Substitutions in a minibinder for a cAMP-binding domain

The target is the cAMP-binding domain of CRP or a regulatory subunit of cAMP-dependent protein kinases, from Hyphomicrobiales.

Target sequence: MNNRTPPNVDLSQVRNRVILELRPAAQEFLLSRSLTRKTFVGEVIYEDRAQFTHAVFPHEGVISLMAEMEDGRTIEKTSLGFEGFLGLALIMGGGVAISRSVVQVPGYTSWISVADLDEALAEFVCVREAMLRYAQALIVQTMESVACNGLHSAEQRISRWLLHARDRVMSDQFTMKQQTLSETLGVRRATVSAVCAQLQKDGILEYSRGELKIIDRPRLEQRSCQCYARVTNASLLSSNRQRPASA

Starting binder: DDDDDDFFSPEEMLELFARLFDRAMRRGNRRELGRLVEAALDFAAAAFRGDRREARRIFRRLRRYLRR

This is the structural model for those sequences.
């Protein structure tokens, strides 16, 4: 047993779904070995091809997996929050990040060392199972994002992204700079500004000084595309809902 | 038929990934699962860049792989 001080984890703040799906003993094992860290907008958690030292489990916030273009511009391939984690390569035969990970909406995370994760994987079958369920969900969400980008307007894509961000911070209000949306979605800054202004004019959201508040979530859902509904109904954020729907 | 895809639909790509993922899970092949996740992210990057040739190449590779 390593000689570690116990992490100071407030269980009321453990919101990561992969961790919460685990059996109590596995959950306790991971949490007792984890360190909680706050995130900040623009923070790079792992560079592309960096060696993983920890698996990172968000509780709040949005982390984007980015692609970099030759001209230095970036675009989001997909994003994750409390429903997932960074470190899938660790359970799939690799050890390096396959995308640059950037914090887009701040929150906090649990960090589990590779050594502690390997011990958990050896001790608890449910840990690997939960992490692999997320791998499937990540593929689904990534493909839905590709579909959305190819078929839908900037308004629909922005609306969808904001709904996913809201789900991941569990709050109708969060920090969101228009530049972040522009870079994340590959949409011109002027287009992001125009879409946000129109949604605000329609009473769907308020936006001021980098703070976004969703006023009318049902109408924001109507402004998004069916991709949002398909993801929430079929797989990604509900992949661990194999139990009856009332649960 | 290979060169006549006006573009495989996002649904076709999703179905292809889902089937390959399920097969890799049944086989217990963790390295294959990792390649599928990487391919999904590479496909997304190519699609968002508008690199249709790379996106099509990834799709055809995965489709051929499924038929094995």
């Amino acid at each position: 047993m390593n000689n570690r001080t116990p992490p100071n984890v407030d269980l009321s703040q453990v919101r990561n779904r992969v961790i919460l799906e685990l059996r109590p003993a596995a959950q306790e094992f991971l949490l007792s070995r984890s360190l909680t860290r706050k995130t900040f907008v623009g923070e790079v958690i792992y560079e592309d091809r960096a060696q993983f030292t920890h698996a990172v489990f968000p509780h709040e916030g949005v982390i984007s997996l980015m692609a970099e273009m030759e001209d230095g511009r970036t675009i989001e391939k997909t994003s994750l929050g409390f429903e997932g984690f960074l470190g899938l390569a660790l359970i799939m035969g690799g050890g390096v990040a396959i995308s640059r990970s950037v914090v887009q909406v701040p929150g906090y995370t649990s960090w589990i060392s590779v050594a502690d994760l390997d011990e958990a994987l050896a001790e608890f079958v449910c840990v690997r199972e939960a992490m692999l369920r997320y791998a499937q969900a990540l593929i689904v969400q990534t493909m839905e994002s590709v579909a959305c980008n190819g078929l839908h307007s900037a308004e629909q894509r922005i609306s969808r992204w904001l709904l996913h961000a809201r789900d991941r911070v569990m709050s109708d209000q969060f920090t969101m700079k228009q530049q972040t949306l522009s870079e994340t979605l590959g949409v011109r800054r002027a287009t992001v500004s125009a879409v946000c202004a129109q949604l605000q004019k329609d009473g769907i959201l308020e936006y001021s000084r980098g703070e976004l508040k969703i006023i009318d979530r049902p109408r924001l859902e109507q402004r998004s595309c069916q991709c949002y509904a398909r993801v929430t109904n079929a797989s990604l954020l509900s992949s661990n809902r194999q139990r009856p729907a009332s649960a | 038929d290979d060169d006549d895809d006006d573009f495989f639909s996002p649904e076709e790509m999703l179905e292809l990934f889902a089937r390959l993922f399920d097969r890799a899970m049944r086989r217990g092949n963790r390295r294959e699962l990792g390649r599928l996740v990487e391919a999904a992210l590479d496909f997304a990057a190519a699609a968002f860049r508008g690199d249709r040739r790379e996106a099509r190449r990834i799709f055809r590779r995965l489709r051929r792989y499924l038929r094995r």

All structures and binding outcomes here are computed, and none has been tested by experiment.

The starting binder is the current lead. Its F48, in helix 2, rests against target I75, E76, K77, S145, V146 and N149. Would F48->Y be worth keeping?

Prediction: Not especially; binding barely changes. Tyrosine keeps most of the packing and hydrogen-bonds to target N149 and the backbone of S145 and V146, while binder M13 loses touch with target M143. The new bonds may only repay the cost of taking a hydroxyl out of water.

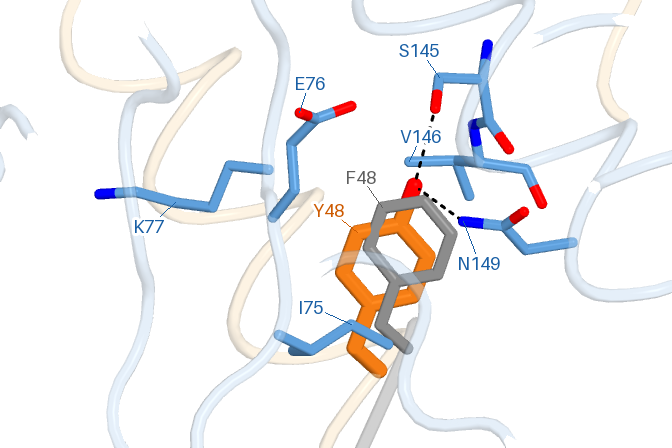
F48->Y beside target I75, K77, V146 and N149, with the old side chain gray, the new one orange and target residues blue. In every panel, a dashed line is a polar contact in that particular model; some don't hold up in repeat predictions, and the text doesn't count them.

Binder E38, in helix 2, touches target I98. Does E38->D help or hurt?

Prediction: Neither. The shorter acid still reaches I98, so the extra length seems unnecessary.

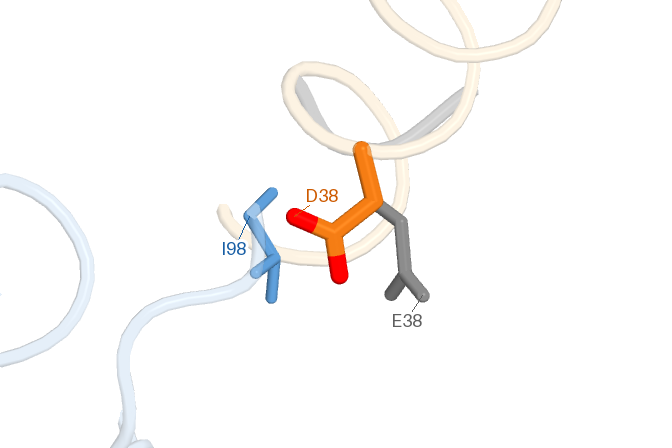
E38->D beside target I98.

Binder L41, in helix 2, packs against target L65, K77 and I98. Does the L41->Y mutant gain or lose affinity?

Prediction: It loses affinity. No reliable bound arrangement emerges. This largely greasy spot probably suits leucine better than a long, rigid ring with a polar tip.

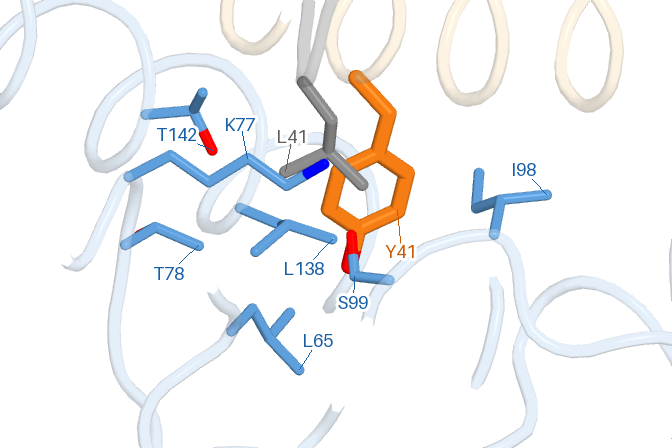
L41->Y with target L65, K77, I98 and their neighbors.

Binder L33, in helix 2, lies against target M92. Does L33->F retain, exceed or fall short of the current lead's binding?

Prediction: It falls far short. The mutant cannot be placed on the target with confidence. Both side chains are hydrophobic, so the ring's size or shape is the likely problem.

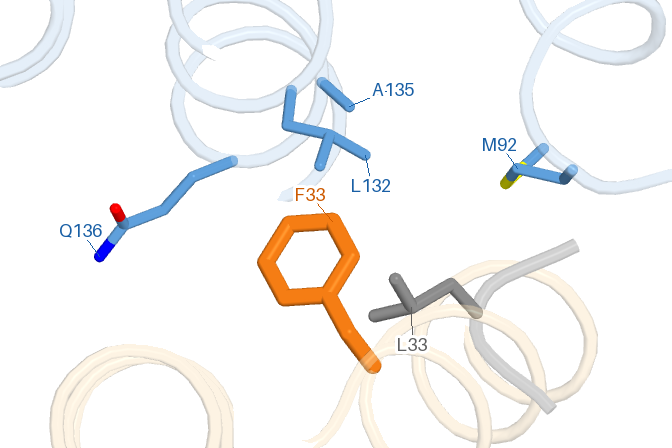
L33->F near target M92, L132, A135 and Q136.

Binder R30, in helix 2, touches target M92 and R128, bringing like charges together. What effect does R30->Q have on binding?

Prediction: None. Glutamine removes the repulsion and hydrogen-bonds to R128, but leaves M92, and binder L41 loses contact with target L65. These changes may cancel.

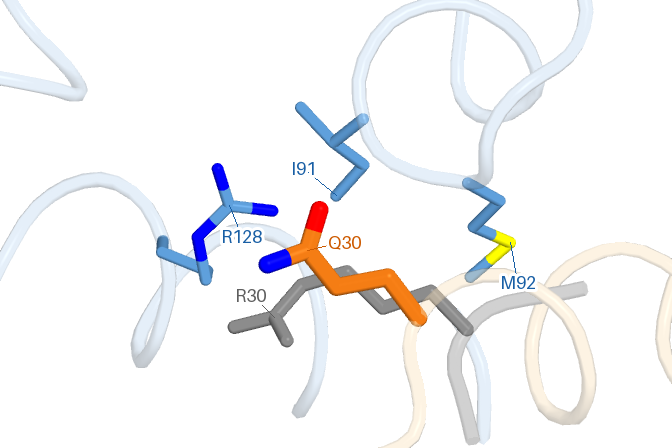
R30->Q near target I91, M92 and R128.

Binder M25, in helix 1, meets target L132. Is there any binding penalty from M25->V?

Prediction: Yes, a penalty. The bound position becomes uncertain. Valine may be too short to reach L132, and its branching near the backbone is less suited to a helix.

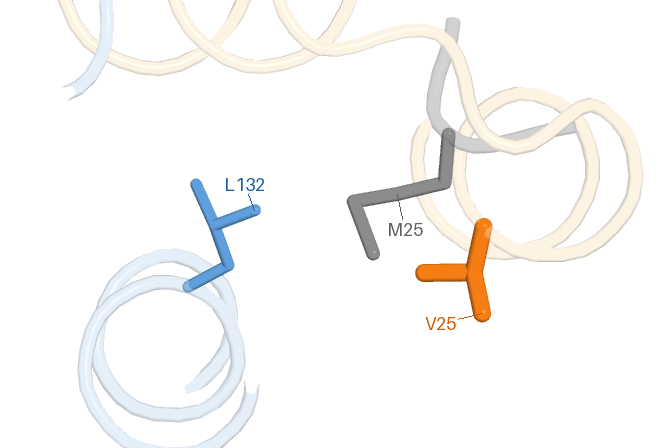
M25->V beside target L132.

Binder F48 spans the target strand at I75 to K77 and the region around V146. Would F48->L be worth keeping?

Prediction: Yes, binding improves, and this mutant becomes the current lead. Leucine keeps target I75 and K77, gains M69 and gives up E76, S145, V146 and N149. A compact hydrophobic group may fit the strands better than a ring, even though it covers less of the target.

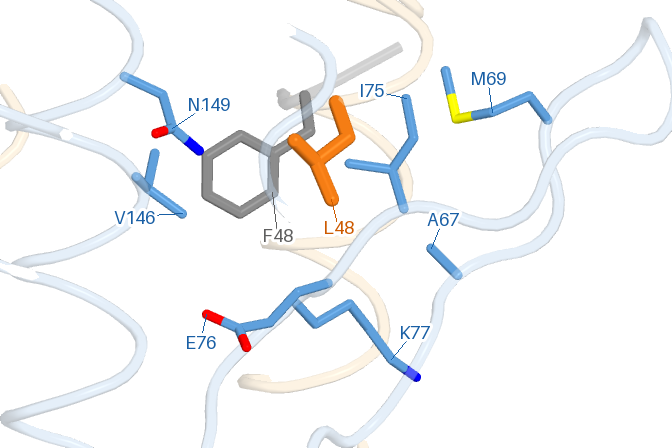
F48->L with target M69, I75, K77 and their neighbors.

Binder V37, in helix 2, sits against target M92 and I139. Does V37->K help or hurt?

Prediction: It hurts badly. No dependable complex is found. Lysine would probably bury a charge among hydrophobic side chains with nothing to balance it.

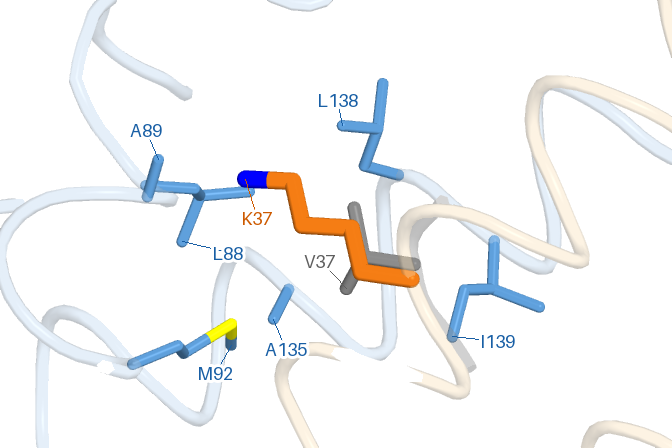
V37->K, overlaid on the earlier design's pose, near target L88, M92, L138 and I139.

In the current lead, binder L41 contacts target I98. Does the L41->R mutant gain or lose affinity?

Prediction: It loses a great deal, and its placement is uncertain. Like tyrosine, arginine is probably too long and polar here, and its charge may also be repelled by nearby target K77.

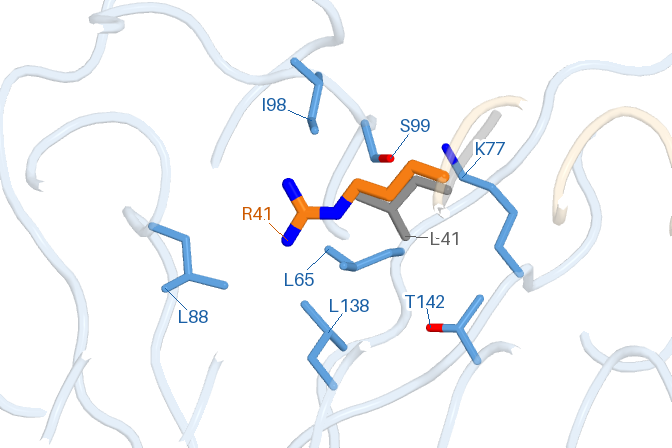
L41->R, overlaid on the earlier design's pose, near target L65, K77 and I98.

Binder F21, in helix 1, covers target A135, Q136 and I139. Does F21->P retain, exceed or fall short of the current lead's binding?

Prediction: It falls far short, with no convincing bound structure. Proline removes the broad aromatic surface and cannot donate a backbone hydrogen bond, so both the packing and the helix probably suffer.

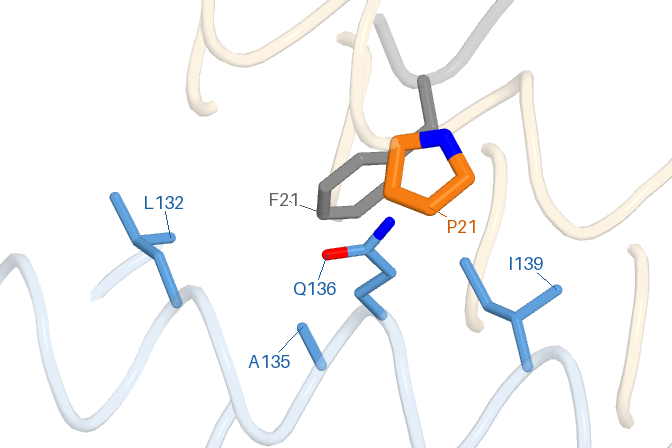
F21->P beside target L132, A135, Q136 and I139.

Binder L41 still rests on target I98. What effect does L41->W have on binding?

Prediction: Decline, and a steep one. The mutant has no well-defined position on the target. Tyrosine, arginine and tryptophan differ chemically but are all larger than leucine, which points to limited room.

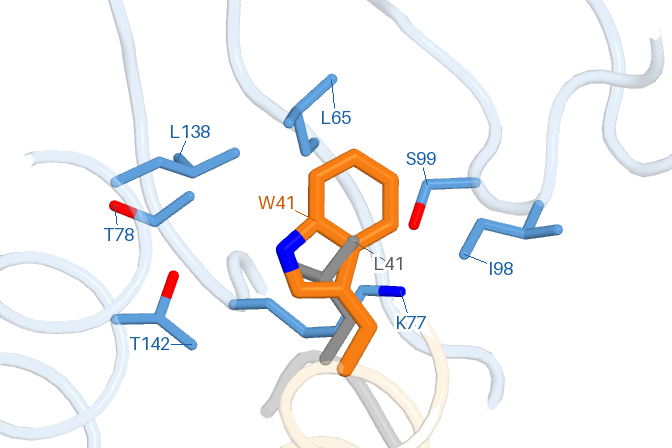
L41->W with target L65, K77, I98 and their neighbors.

Binder P10, in helix 1, touches target A147. Is there any binding penalty from P10->W?

Prediction: None, and no bonus either. Tryptophan keeps A147 and adds target V146, but binder F43 loses V146 and binder L48 loses target M69. The ring seems to trade one contact for another.

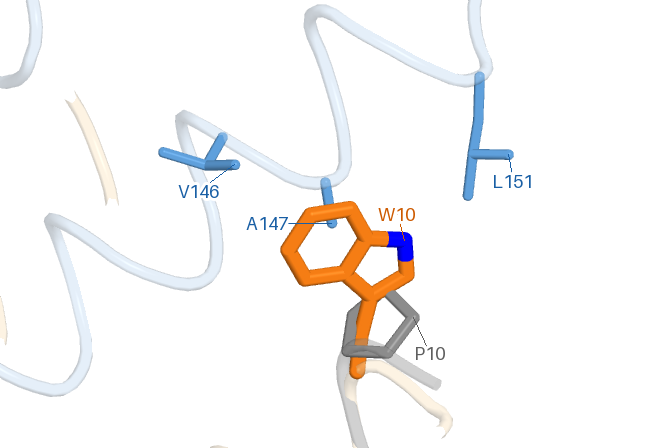
P10->W near target V146, A147 and L151.

Binder A44, in helix 2, lies against target K77. Would A44->V be worth keeping?

Prediction: No, binding declines sharply. The complex can no longer be modelled with confidence. Helix 2 may pass too close to the target here to accommodate a branched side chain.

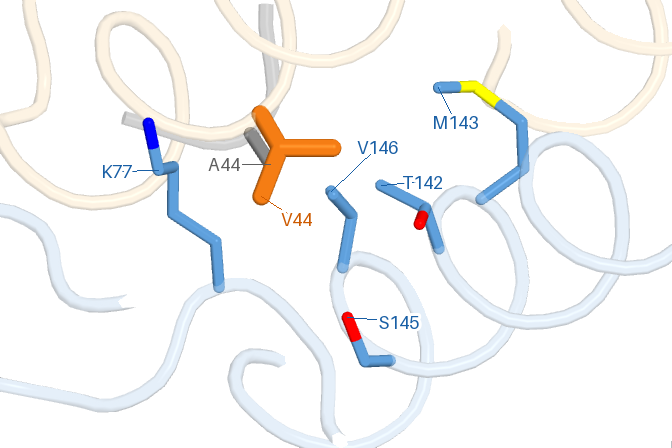
A44->V near target K77, T142, M143 and V146.

Binder A55, in helix 3, has no consistent contact with the target. Does A55->M help or hurt?

Prediction: It helps greatly, and this mutant becomes the current lead, keeping L48. Methionine makes no consistent target contact either, so the contacts do not explain the gain. It might steady the binder's own fold, but that is conjecture.

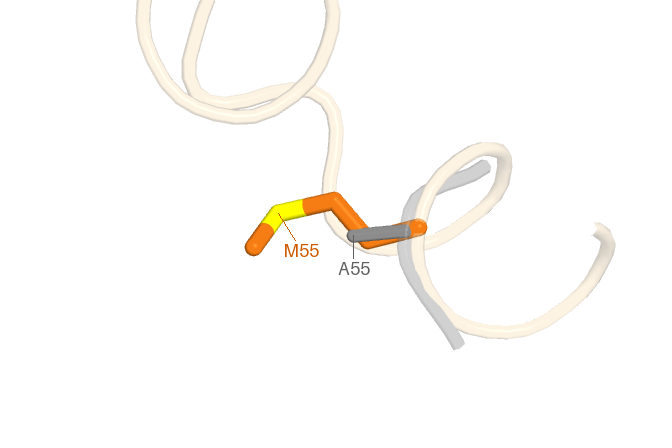
A55->M, with no target residue close enough to be drawn.

Binder A40, in helix 2, touches target I139. Does the A40->L mutant gain or lose affinity?

Prediction: It loses a great deal. Leucine keeps I139 and adds target L138, T142 and M143, and binder L14 also reaches I139. However, binder V37 loses I139 and binder F43 loses target V146. The larger side chain may act as a wedge, disturbing its neighbors' fit despite its own added contacts.

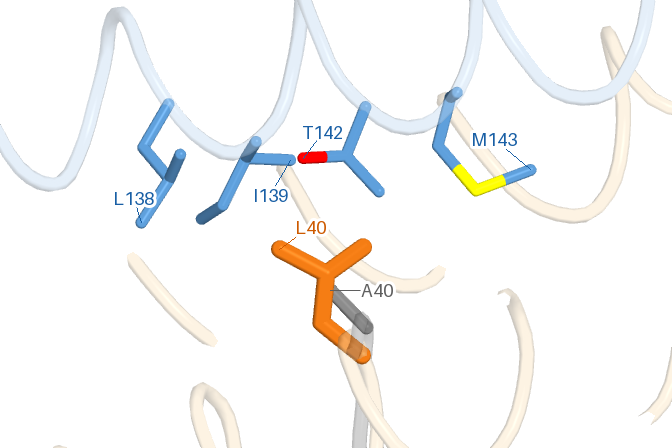
A40->L against target L138, I139, T142 and M143.

Binder A45, in helix 2, touches target K77. Does A45->E retain, exceed or fall short of the current lead's binding?

Prediction: It exceeds it, and this mutant becomes the current lead, keeping L48 and M55. Glutamate forms a salt bridge with target K77, hydrogen-bonds to the backbone of E68 and packs against A67. Binder L41 also regains contact with K77. The gain probably comes from placing a charge where complementary partners are available.

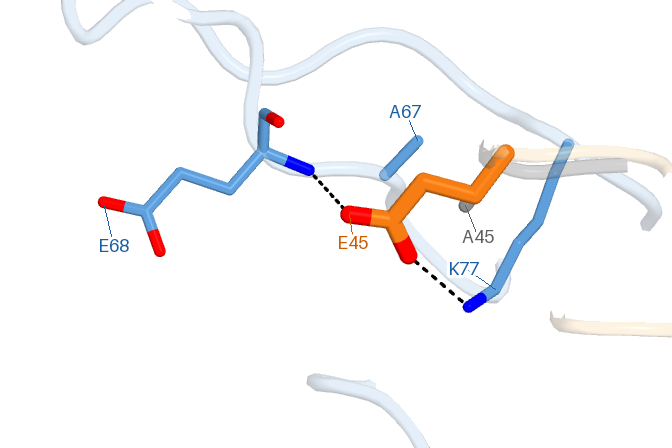
A45->E with target A67, E68 and K77.

Binder L48 packs against target M69, I75 and K77. What effect does L48->N have on binding?

Prediction: Decline, by a wide margin. Asparagine keeps I75 and hydrogen-bonds to the backbone of target E76, but loses M69 and K77. Binder E45 gains packing against K77, yet both it and binder R49 lose their hydrogen bonds to the target's E68 backbone. Since phenylalanine, tyrosine and leucine all fare better, this position appears to need a substantial nonpolar surface.

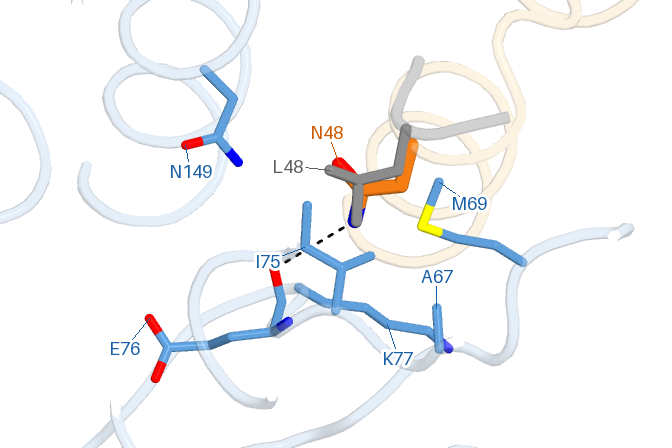
L48->N with target M69, I75, E76, K77 and their neighbors.

The best design overall carries F48->L, A55->M and A45->E, and is predicted to bind far better than the starting binder, with a confidently modelled interface.

Final binder: DDDDDDFFSPEEMLELFARLFDRAMRRGNRRELGRLVEAALDFAEAALRGDRREMRRIFRRLRRYLRR

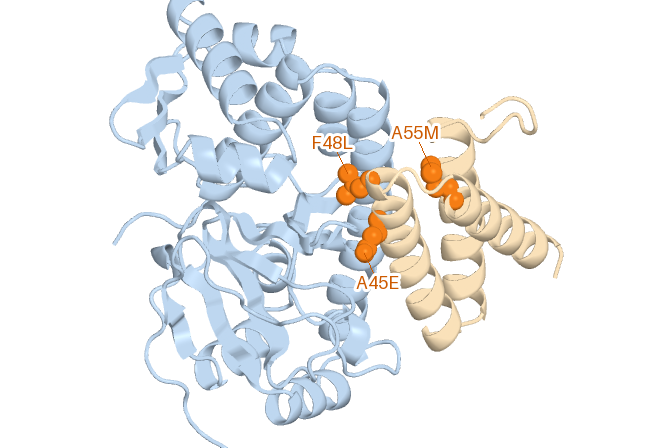
The final complex, with the target pale blue, the binder pale orange and the side chains that differ from the start as orange spheres.

The predictions favor a binder that lays a closely fitted hydrophobic face along the target helix running through L132, I139, M143 and V146. Binder L14, F17, F21, M25 and F43 provide that face, while L33, V37 and L41 cover target M92, I139 and I98. The models prefer the aromatic ring at binder position 21, methionine at 25, modest aliphatic side chains at 33, 37 and 41, and alanine at the apparently tight positions 40 and 44.

Against the target's strands, they favor leucine at binder position 48 for M69 and I75, and glutamate at 45 to pair with K77 and the E68 backbone. Methionine at 55 is also favored, although it lies away from the target. Binder positions 10, 30 and 38 tolerate the substitutions tried without a predicted gain.

The predictions argue against extra bulk at binder positions 33, 40, 41 and 44, positive charge at 37 or 41, proline at 21, valine at 25 and a small polar side chain at 48. On this target, they reward a good fit more reliably than added contacts.